The target was an aldehyde-activating protein from Alphaproteobacteria.

Target sequence: MHIDGQCHCGFVTYEAEIDPADVAICHCTDCQQLTGSAYRVTAGTARENFRLTGGEPKLYVKVGANGRQRLQFFCPNCGSPIYTTGTDEDAEEVGIRVGTINQRRELRPRSQIWCSSALPWIGDVRKLPGRDRDEAPYA

Starting nanobody, numbered sequentially rather than by an antibody scheme: QLQLVESGGGLVQAGGSMRLSCAASGSTSAILSGWHRQAPGKQRELVAAITEDGTVYDDSVKGRFTISRDNTKNTVYLQMNSLKVEDTAVYYCARLLSAYNLRFYWGQGTQVTVSS

A model of the two together, with the target as the first chain:
């Protein structure tokens, strides 16, 4: 599946070839903080299948357990997180933030990890009062 | 071609100090320069890194190790103070040149052995 995407302001742009089944959720607390969201949604692809087509993203080096590091690339202008990769020669995969993918409506998550730290209210989202748009007092 | 050569390793007693150097051959700019280490039977782990925004250290070396660079010599240093037996490893320098090409360049490694 061919996809393209960008940060919110459009400065960072990219293309990739992905398997639409390779979409996963991570509930770890690092992912919650790094995305500013209840959980991370990431489409995985091989490094050779990912290409930046626009402006250069900024790098944040996250040090994980056992001194392993993850490279977090985000837009220097609008702050949108874009993609991550490992730090060694064997880093074969790039993780793309699904929210920046134009085809994201077609990218259903197929798995989840770190469920032990998942926020307890995630399963209740469908039960919340909703509105089609930002209209008061309710949907 | 970018080549990285580590130097300065060897044998040192616990509590001692050592400075590692990583000289790069070829003209390069880098978005990440760093030091990693691999102890016997363990995976390679980050020790310290430099980006344009500053330095990052593994918690096990904070306050004891200092990464620095000299852009005029195209060289990155690791000053290691208050060495412990647990710091014994092969130390590798690494560079990532750009966000467009996510290929890391690695040195051959230099052995650091801390004796009690």
């Amino acid at each position: 599946m061919h996809i393209d995407g960008q940060c919110h302001c459009g400065f960072v742009t990219y293309e990739a070839e992905i398997d639409p089944a390779d979409v996963a959720i991570c509930h770890c607390t690092d992912c919650q903080q790094l995305t500013g969201s209840a959980y991370r949604v990431t489409a995985g692809t091989a490094r050779e299948n990912f290409r930046l087509t626009g402006g250069e993203p900024k790098l944040y080096v996250k040090v994980g357990a056992n001194g392993r590091q993850r490279l977090q690339f985000f837009c220097p202008n609008c702050g949108s997180p874009i993609y991550t990769t490992g730090t060694d020669e064997d880093a074969e995969e790039v993780g793309i933030r699904v929210g920046t993918i134009n085809q994201r409506r077609e990218l259903r998550p197929r798995s989840q990890i770190w469920c032990s730290s998942a926020l307890p209210w995630i399963g209740d989202v469908r039960k919340l009062p909703g509105r089609d748009r930002d209209e008061a007092p309710y949907a | 071609q970018l080549q990285l050569v580590e130097s300065g390793g060897g044998l040192v007693q616990a509590g001692g100090s050592m400075r590692l150097s990583c000289a790069a051959s070829g003209s390069t700019s880098a978005i990440l320069s760093g030091w990693h280490r691999q102890a016997p039977g363990k995976q390679r782990e980050l020790v310290a890194a430099i980006t344009e925004d500053g330095t990052v250290y593994d918690d096990s070396v904070k306050g004891r190790f200092t990464i620095s660079r000299d852009n005029t010599k195209n060289t990155v240093y690791l000053q290691m103070n208050s060495l412990k037996v647990e710091d014994t490893a092969v130390y590798y320098c690494a560079r990532l040149l750009s966000a467009y090409n996510l290929r890391f360049y690695w040195g051959q490694g230099t052995q650091v052995t801390v004796s009690s």

Every structure and binding effect described here was computed, not measured.

With Y100F in the binder, the complex was predicted to be about as stable as before. In CDR3, Y100 had rested against the target's L52 and E56 and hydrogen-bonded to the backbone of its G54 and E56. Phenylalanine lost the hydrogen bonds but still lay against those residues, which suggested that the tyrosine hydroxyl added little net benefit. The starting sequence remained the best design so far.

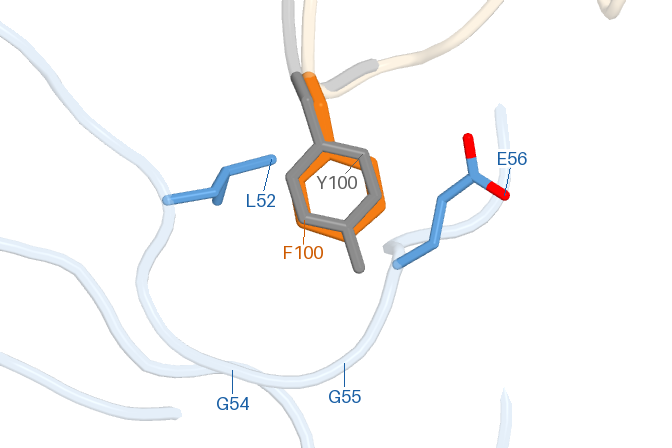
Y100F beside target L52, G54, G55 and E56, with the old side chain in gray, the new one in orange and the target's residues in blue. Throughout, dashed lines are the polar contacts of just the one model drawn; the description keeps to bonds found in a majority of the models.

The I31L variant was expected to leave the binder about as able to bind the target. Both isomers at this CDR1 position sat on the hydrophobic patch formed by target L59 and F73, although elsewhere the binder's L102 lost its contact with target Y83. The patch seemed to accept either branching pattern at the same side-chain size, and I31 stayed.

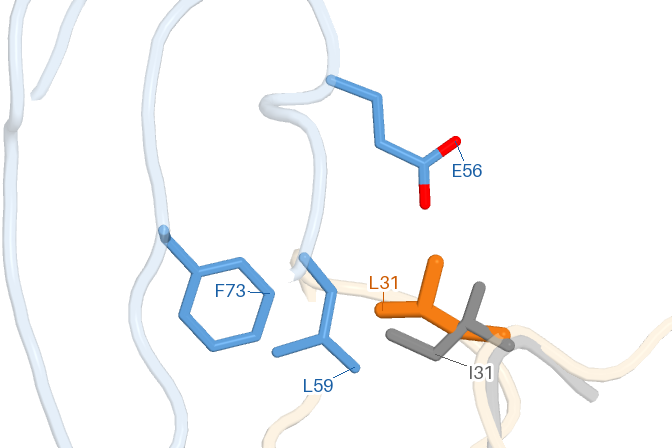
I31L with target E56, L59 and F73.

Edited by I31W, the binder was predicted to bind far less strongly. Isoleucine had fitted against target L59 and F73, whereas the tryptophan variant could not be placed reliably on the target. Since leucine had been tolerated, the likely problem was bulk: a large, rigid indole needs much more room than either aliphatic side chain.

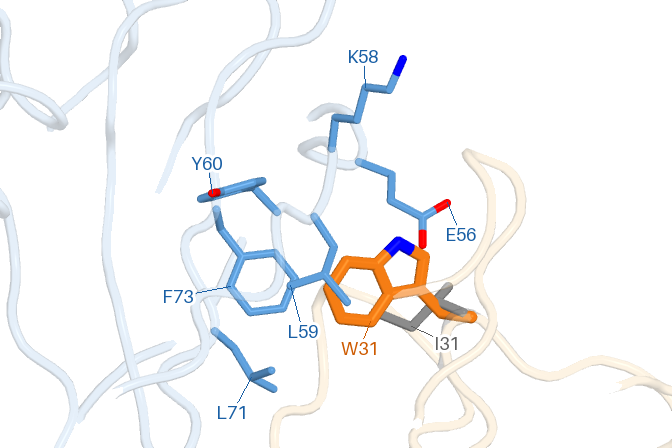
I31W laid onto the earlier design's pose, near target K58, L59, Y60, L71 and F73.

With L102W engineered into CDR3, the target was expected to find the binder a looser partner. L102 had nestled among target R47, F73 and Y83, with a backbone hydrogen bond to R47. The variant had no dependable binding geometry, so its contacts were unknown, but tryptophan may have been too large for a site that suited leucine.

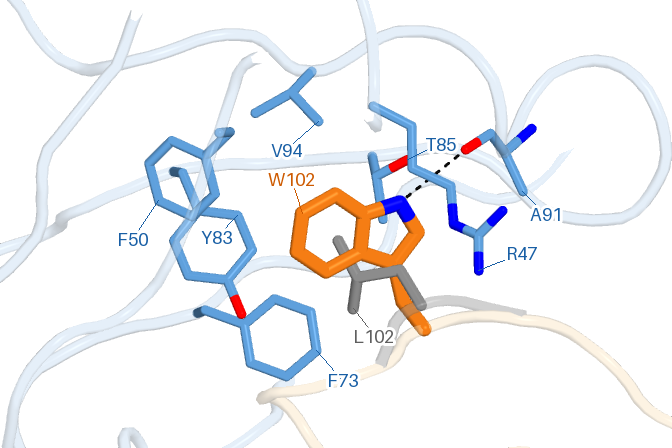
L102W among target R47, F73, Y83, T85 and V94.

For F104H, predicted affinity declined from the best design so far. The CDR3 phenylalanine had leaned on target L71 and T87, and with histidine the binder's position became uncertain. A smaller, more polar ring might have given up that packing without gaining anything in return, though there were no trustworthy new contacts to check this against.

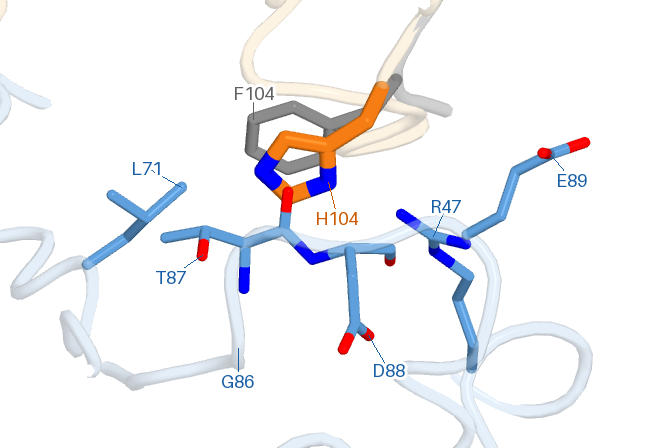
F104H superimposed on the earlier design's pose, with target L71, G86, T87 and D88.

When the binder acquired T51L, the modelled stability of the complex hardly changed. T51 in CDR2 had only grazed target L59 and V61, while the longer leucine made proper contact with V61. Pairing these nonpolar side chains was chemically reasonable, but apparently added too little to matter, and the edit was not kept.

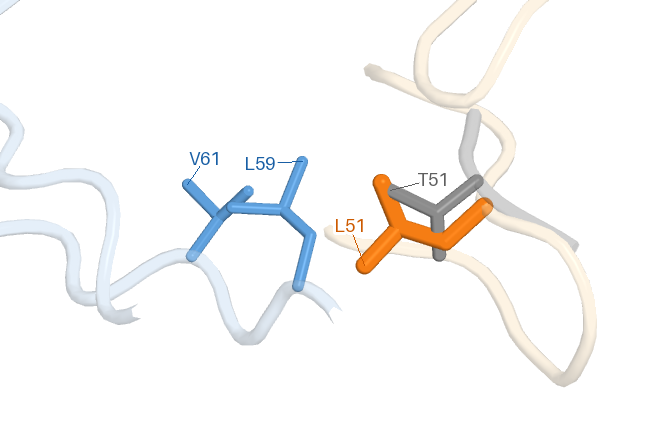
T51L next to target L59 and V61.

The A99N variant was predicted to leave the binder much less able to bind. In CDR3, A99 had tucked its methyl group against target P57 and F73 and made a backbone hydrogen bond to target Y83. No convincing bound arrangement emerged with asparagine. Its amide was probably too big for that snug spot, and may also have been costly to strip of water.

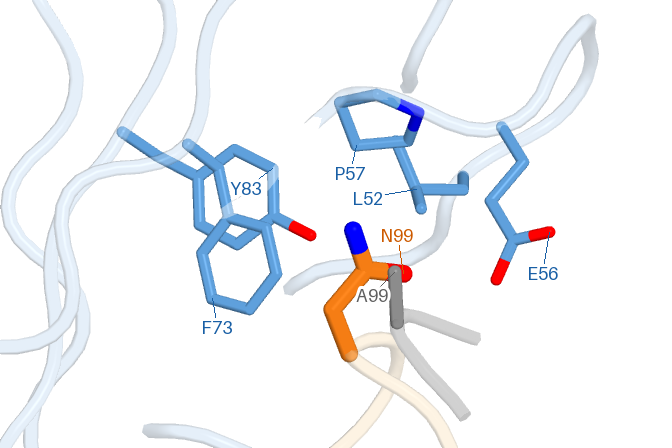
A99N placed on the earlier design's pose, among target L52, E56, P57, F73 and Y83.

With the F104D edit, the binder was computed to bind about as strongly as before. Aspartate gave up phenylalanine's contact with target L71, kept the one with T87 and added a hydrogen bond to the backbone of target D88. That bond may have offset the lost packing in a way histidine could not. An aromatic ring did not appear essential here, but with no gain, F104 stayed.

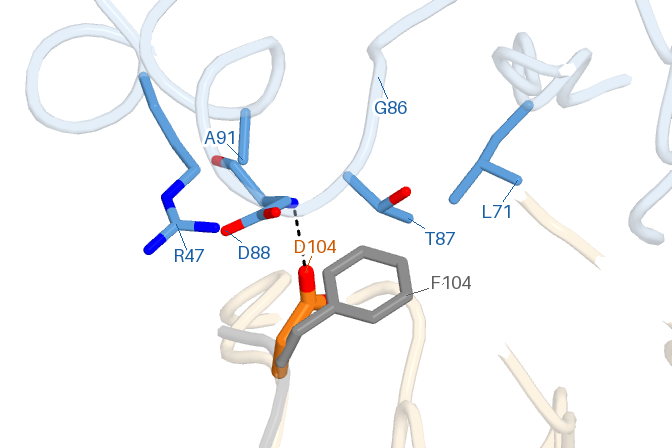
F104D with target R47, L71, T87 and D88.

Once Y100G was introduced, the target was expected to find the binder an essentially unchanged partner. Glycine lost the tyrosine's packing and hydrogen bonds and merely brushed target F50, L52 and Y83. Together with Y100F, this suggested that the side chain contributed little overall, however well connected it looked. Y100 was retained.

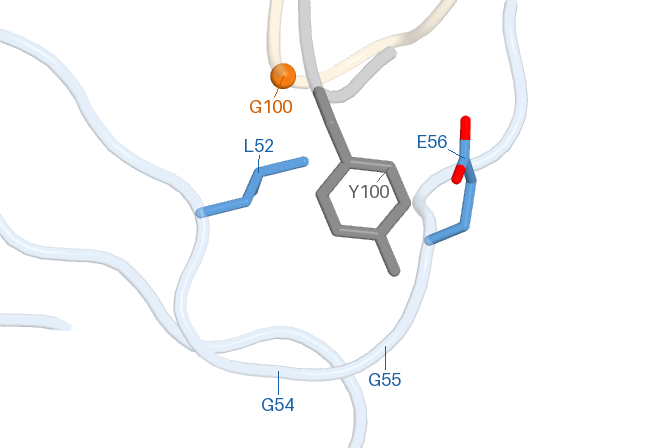
Y100G beside target L52, G54, G55 and E56.

For L102D, predicted affinity fell far below that of the best design so far. Leucine had lain against target R47, F73 and Y83, and no reliable placement was found for the aspartate variant. Even with an arginine nearby, burying a short, charged side chain against aromatic rings was probably expensive. Read alongside L102W, this pointed to a need for both nonpolar character and moderate size.

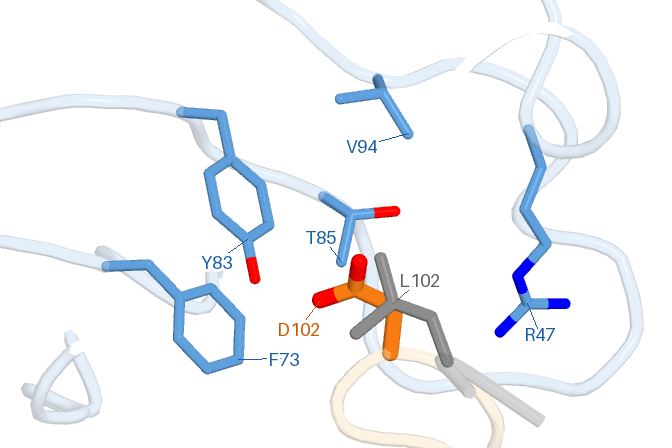
L102D overlaid on the earlier design's pose, with target R47, F73, Y83, T85 and V94.

With A99Y in the binder, the complex was predicted to be far less stable. Alanine's close fit against target P57 and F73 gave way to an ill-defined binding mode. Aromatic neighbours on the target were evidently not enough to make an aromatic side chain welcome. As asparagine and tyrosine both fared badly despite their different chemistry, lack of space was the simplest explanation.

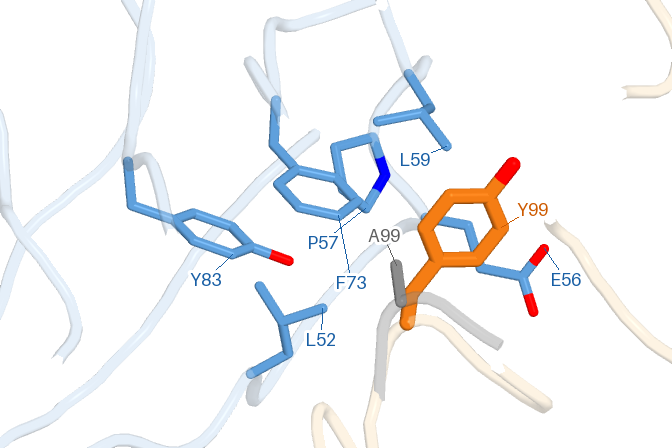
A99Y among target P57, L59, F73 and Y83.

The L32Q variant was expected to leave the binder far less able to bind the target. L32 in CDR1 had met target L71 in a leucine-to-leucine contact, and the glutamine variant could not be positioned with confidence. Glutamine is not much larger than leucine, so the likelier cause was a polar amide facing a greasy part of the target's strand surface.

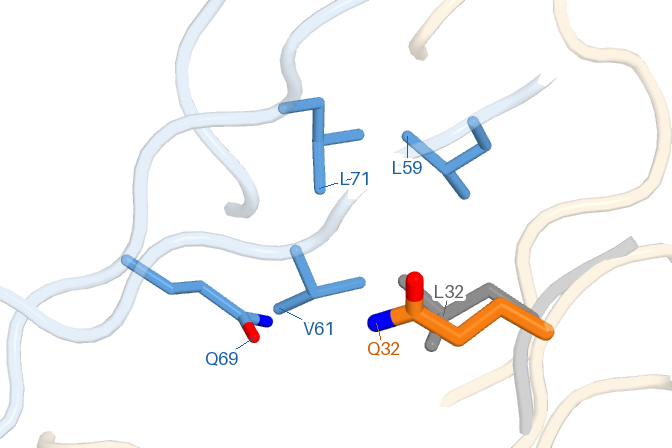
L32Q laid onto the earlier design's pose, near target L59, V61, Q69 and L71.

Edited by V56T, the binder was predicted to bind about as strongly. Valine at this CDR2 position had touched target V63, and threonine did the same. The two have nearly the same branched shape, which presumably preserved the contact when a methyl became a hydroxyl. The starting sequence was still the best design so far.

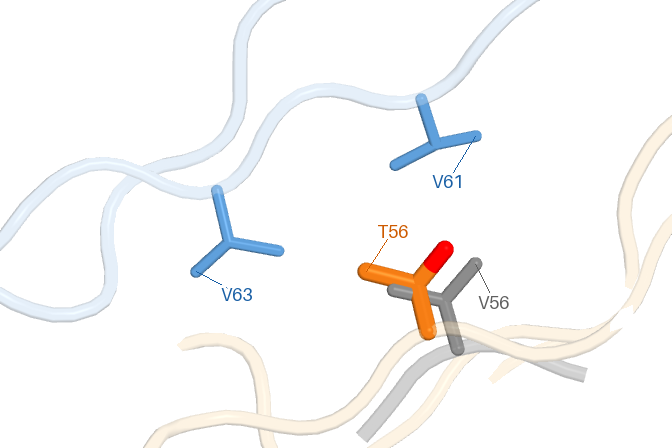
V56T next to target V61 and V63.

With N101D engineered into CDR3, the target was predicted to find the binder a tighter partner. N101 had made no consistent contact with the target, whereas aspartate formed a salt bridge with target R47. The gain plausibly came from putting a negative charge near that arginine with almost no change in size and no existing contact to sacrifice. N101D was carried forward as the best design so far.

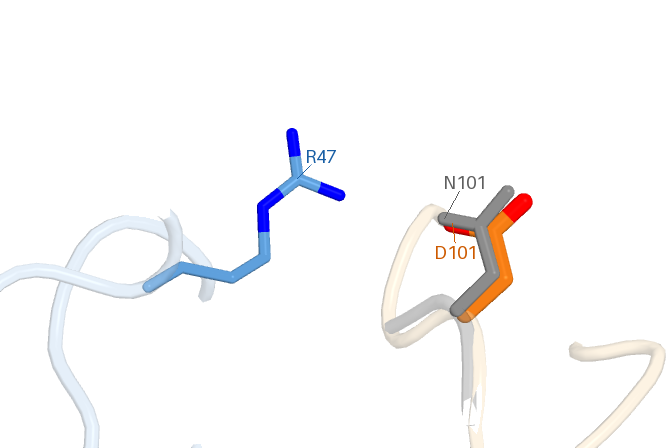
N101D with target R47.

For D58N, added on top of N101D, predicted affinity improved greatly. Both aspartate and asparagine at this CDR2 position only skimmed target V63 and G67, so the local contacts did not explain the gain. Elsewhere, binder L32 regained packing against target L71, binder H36 traded its hydrogen bond with target Q69 for packing, and binder W106 moved from target D88 to T87. Removing a charge at the edge of the interface may have let the binder settle differently. The design with N101D/D58N became the best design so far.

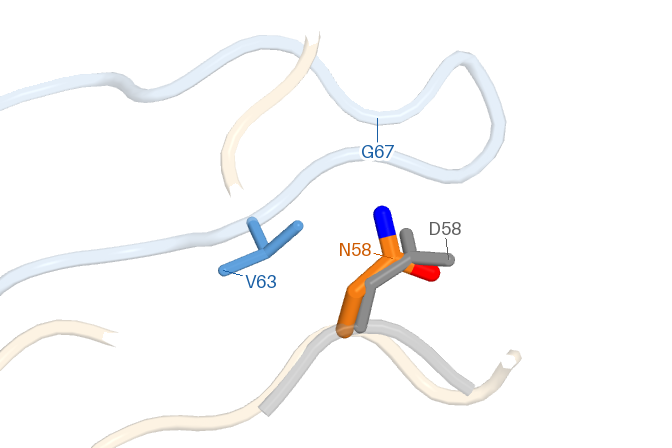
D58N near target V63 and G67.

When that design acquired R103L, the complex was computed to be less stable. R103 in CDR3 had made glancing contact with target R47 and D88, and leucine kept only the light touch on R47. New contacts from binder A99 to target E56 and from binder W106 to target D88 did not compensate. The arginine's charge may have helped near the acidic D88, but such faint contacts left the cause unclear. R103 stayed.

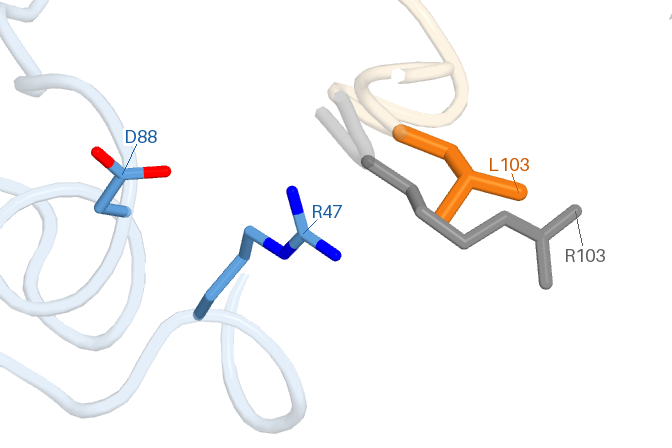
R103L with target R47 and D88.

The D53L variant was predicted to bind about as well as the best design so far. D53 in CDR2 had formed a salt bridge with target K58, while leucine instead lay against target K58, Y60 and F74. The binder's E52 took over the salt bridge, and its T51 and V56 gained packing on target L59 and V63, respectively. These replacements seemed to balance the loss, and the edit was not kept.

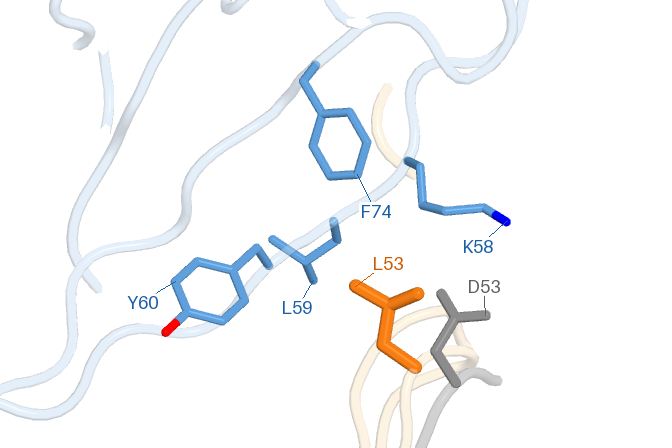
D53L among target K58, L59, Y60 and F74.

The best design overall carried D58N/N101D and was predicted to bind far better than the starting nanobody.

Final sequence: QLQLVESGGGLVQAGGSMRLSCAASGSTSAILSGWHRQAPGKQRELVAAITEDGTVYNDSVKGRFTISRDNTKNTVYLQMNSLKVEDTAVYYCARLLSAYDLRFYWGQGTQVTVSS

Its interface was modelled with moderate confidence. Binder L32 now reached target L59 and V61 as well as L71, and framework R44 on the binder formed a salt bridge with target E89. The bridge from binder D101 to target R47 was not among the steady contacts of this final model, so that explanation for N101D remained tentative.

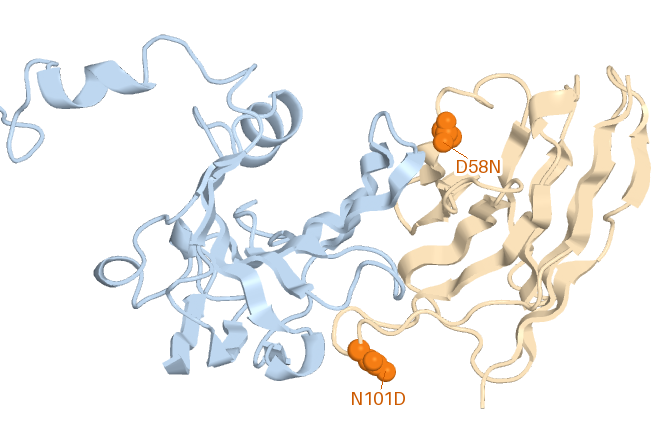
The whole final complex, with the target in pale blue, the binder in pale orange and the side chains changed by D58N/N101D as orange spheres.

Against this target, the predictions favored closely fitting nonpolar side chains over the surface formed by its P57, L59, L71, F73 and Y83. On the binder, that meant isoleucine or leucine at 31, leucine at 32, a small alanine at 99 and leucine at 102. Around this core, they favored asparagine over aspartate at 58, aspartate over asparagine at 101, and arginine over leucine at 103. Binder position 104 accepted phenylalanine or aspartate, while 51, 53, 56 and 100 tolerated the replacements tried without benefit. The binder's framework also met the target through H36, Q43 to L46 and W106, though no edit tested those positions. The changes to avoid in the binder were extra bulk at 31, 99 or 102, polar or charged replacements at 32, 99 or 102, and histidine at 104.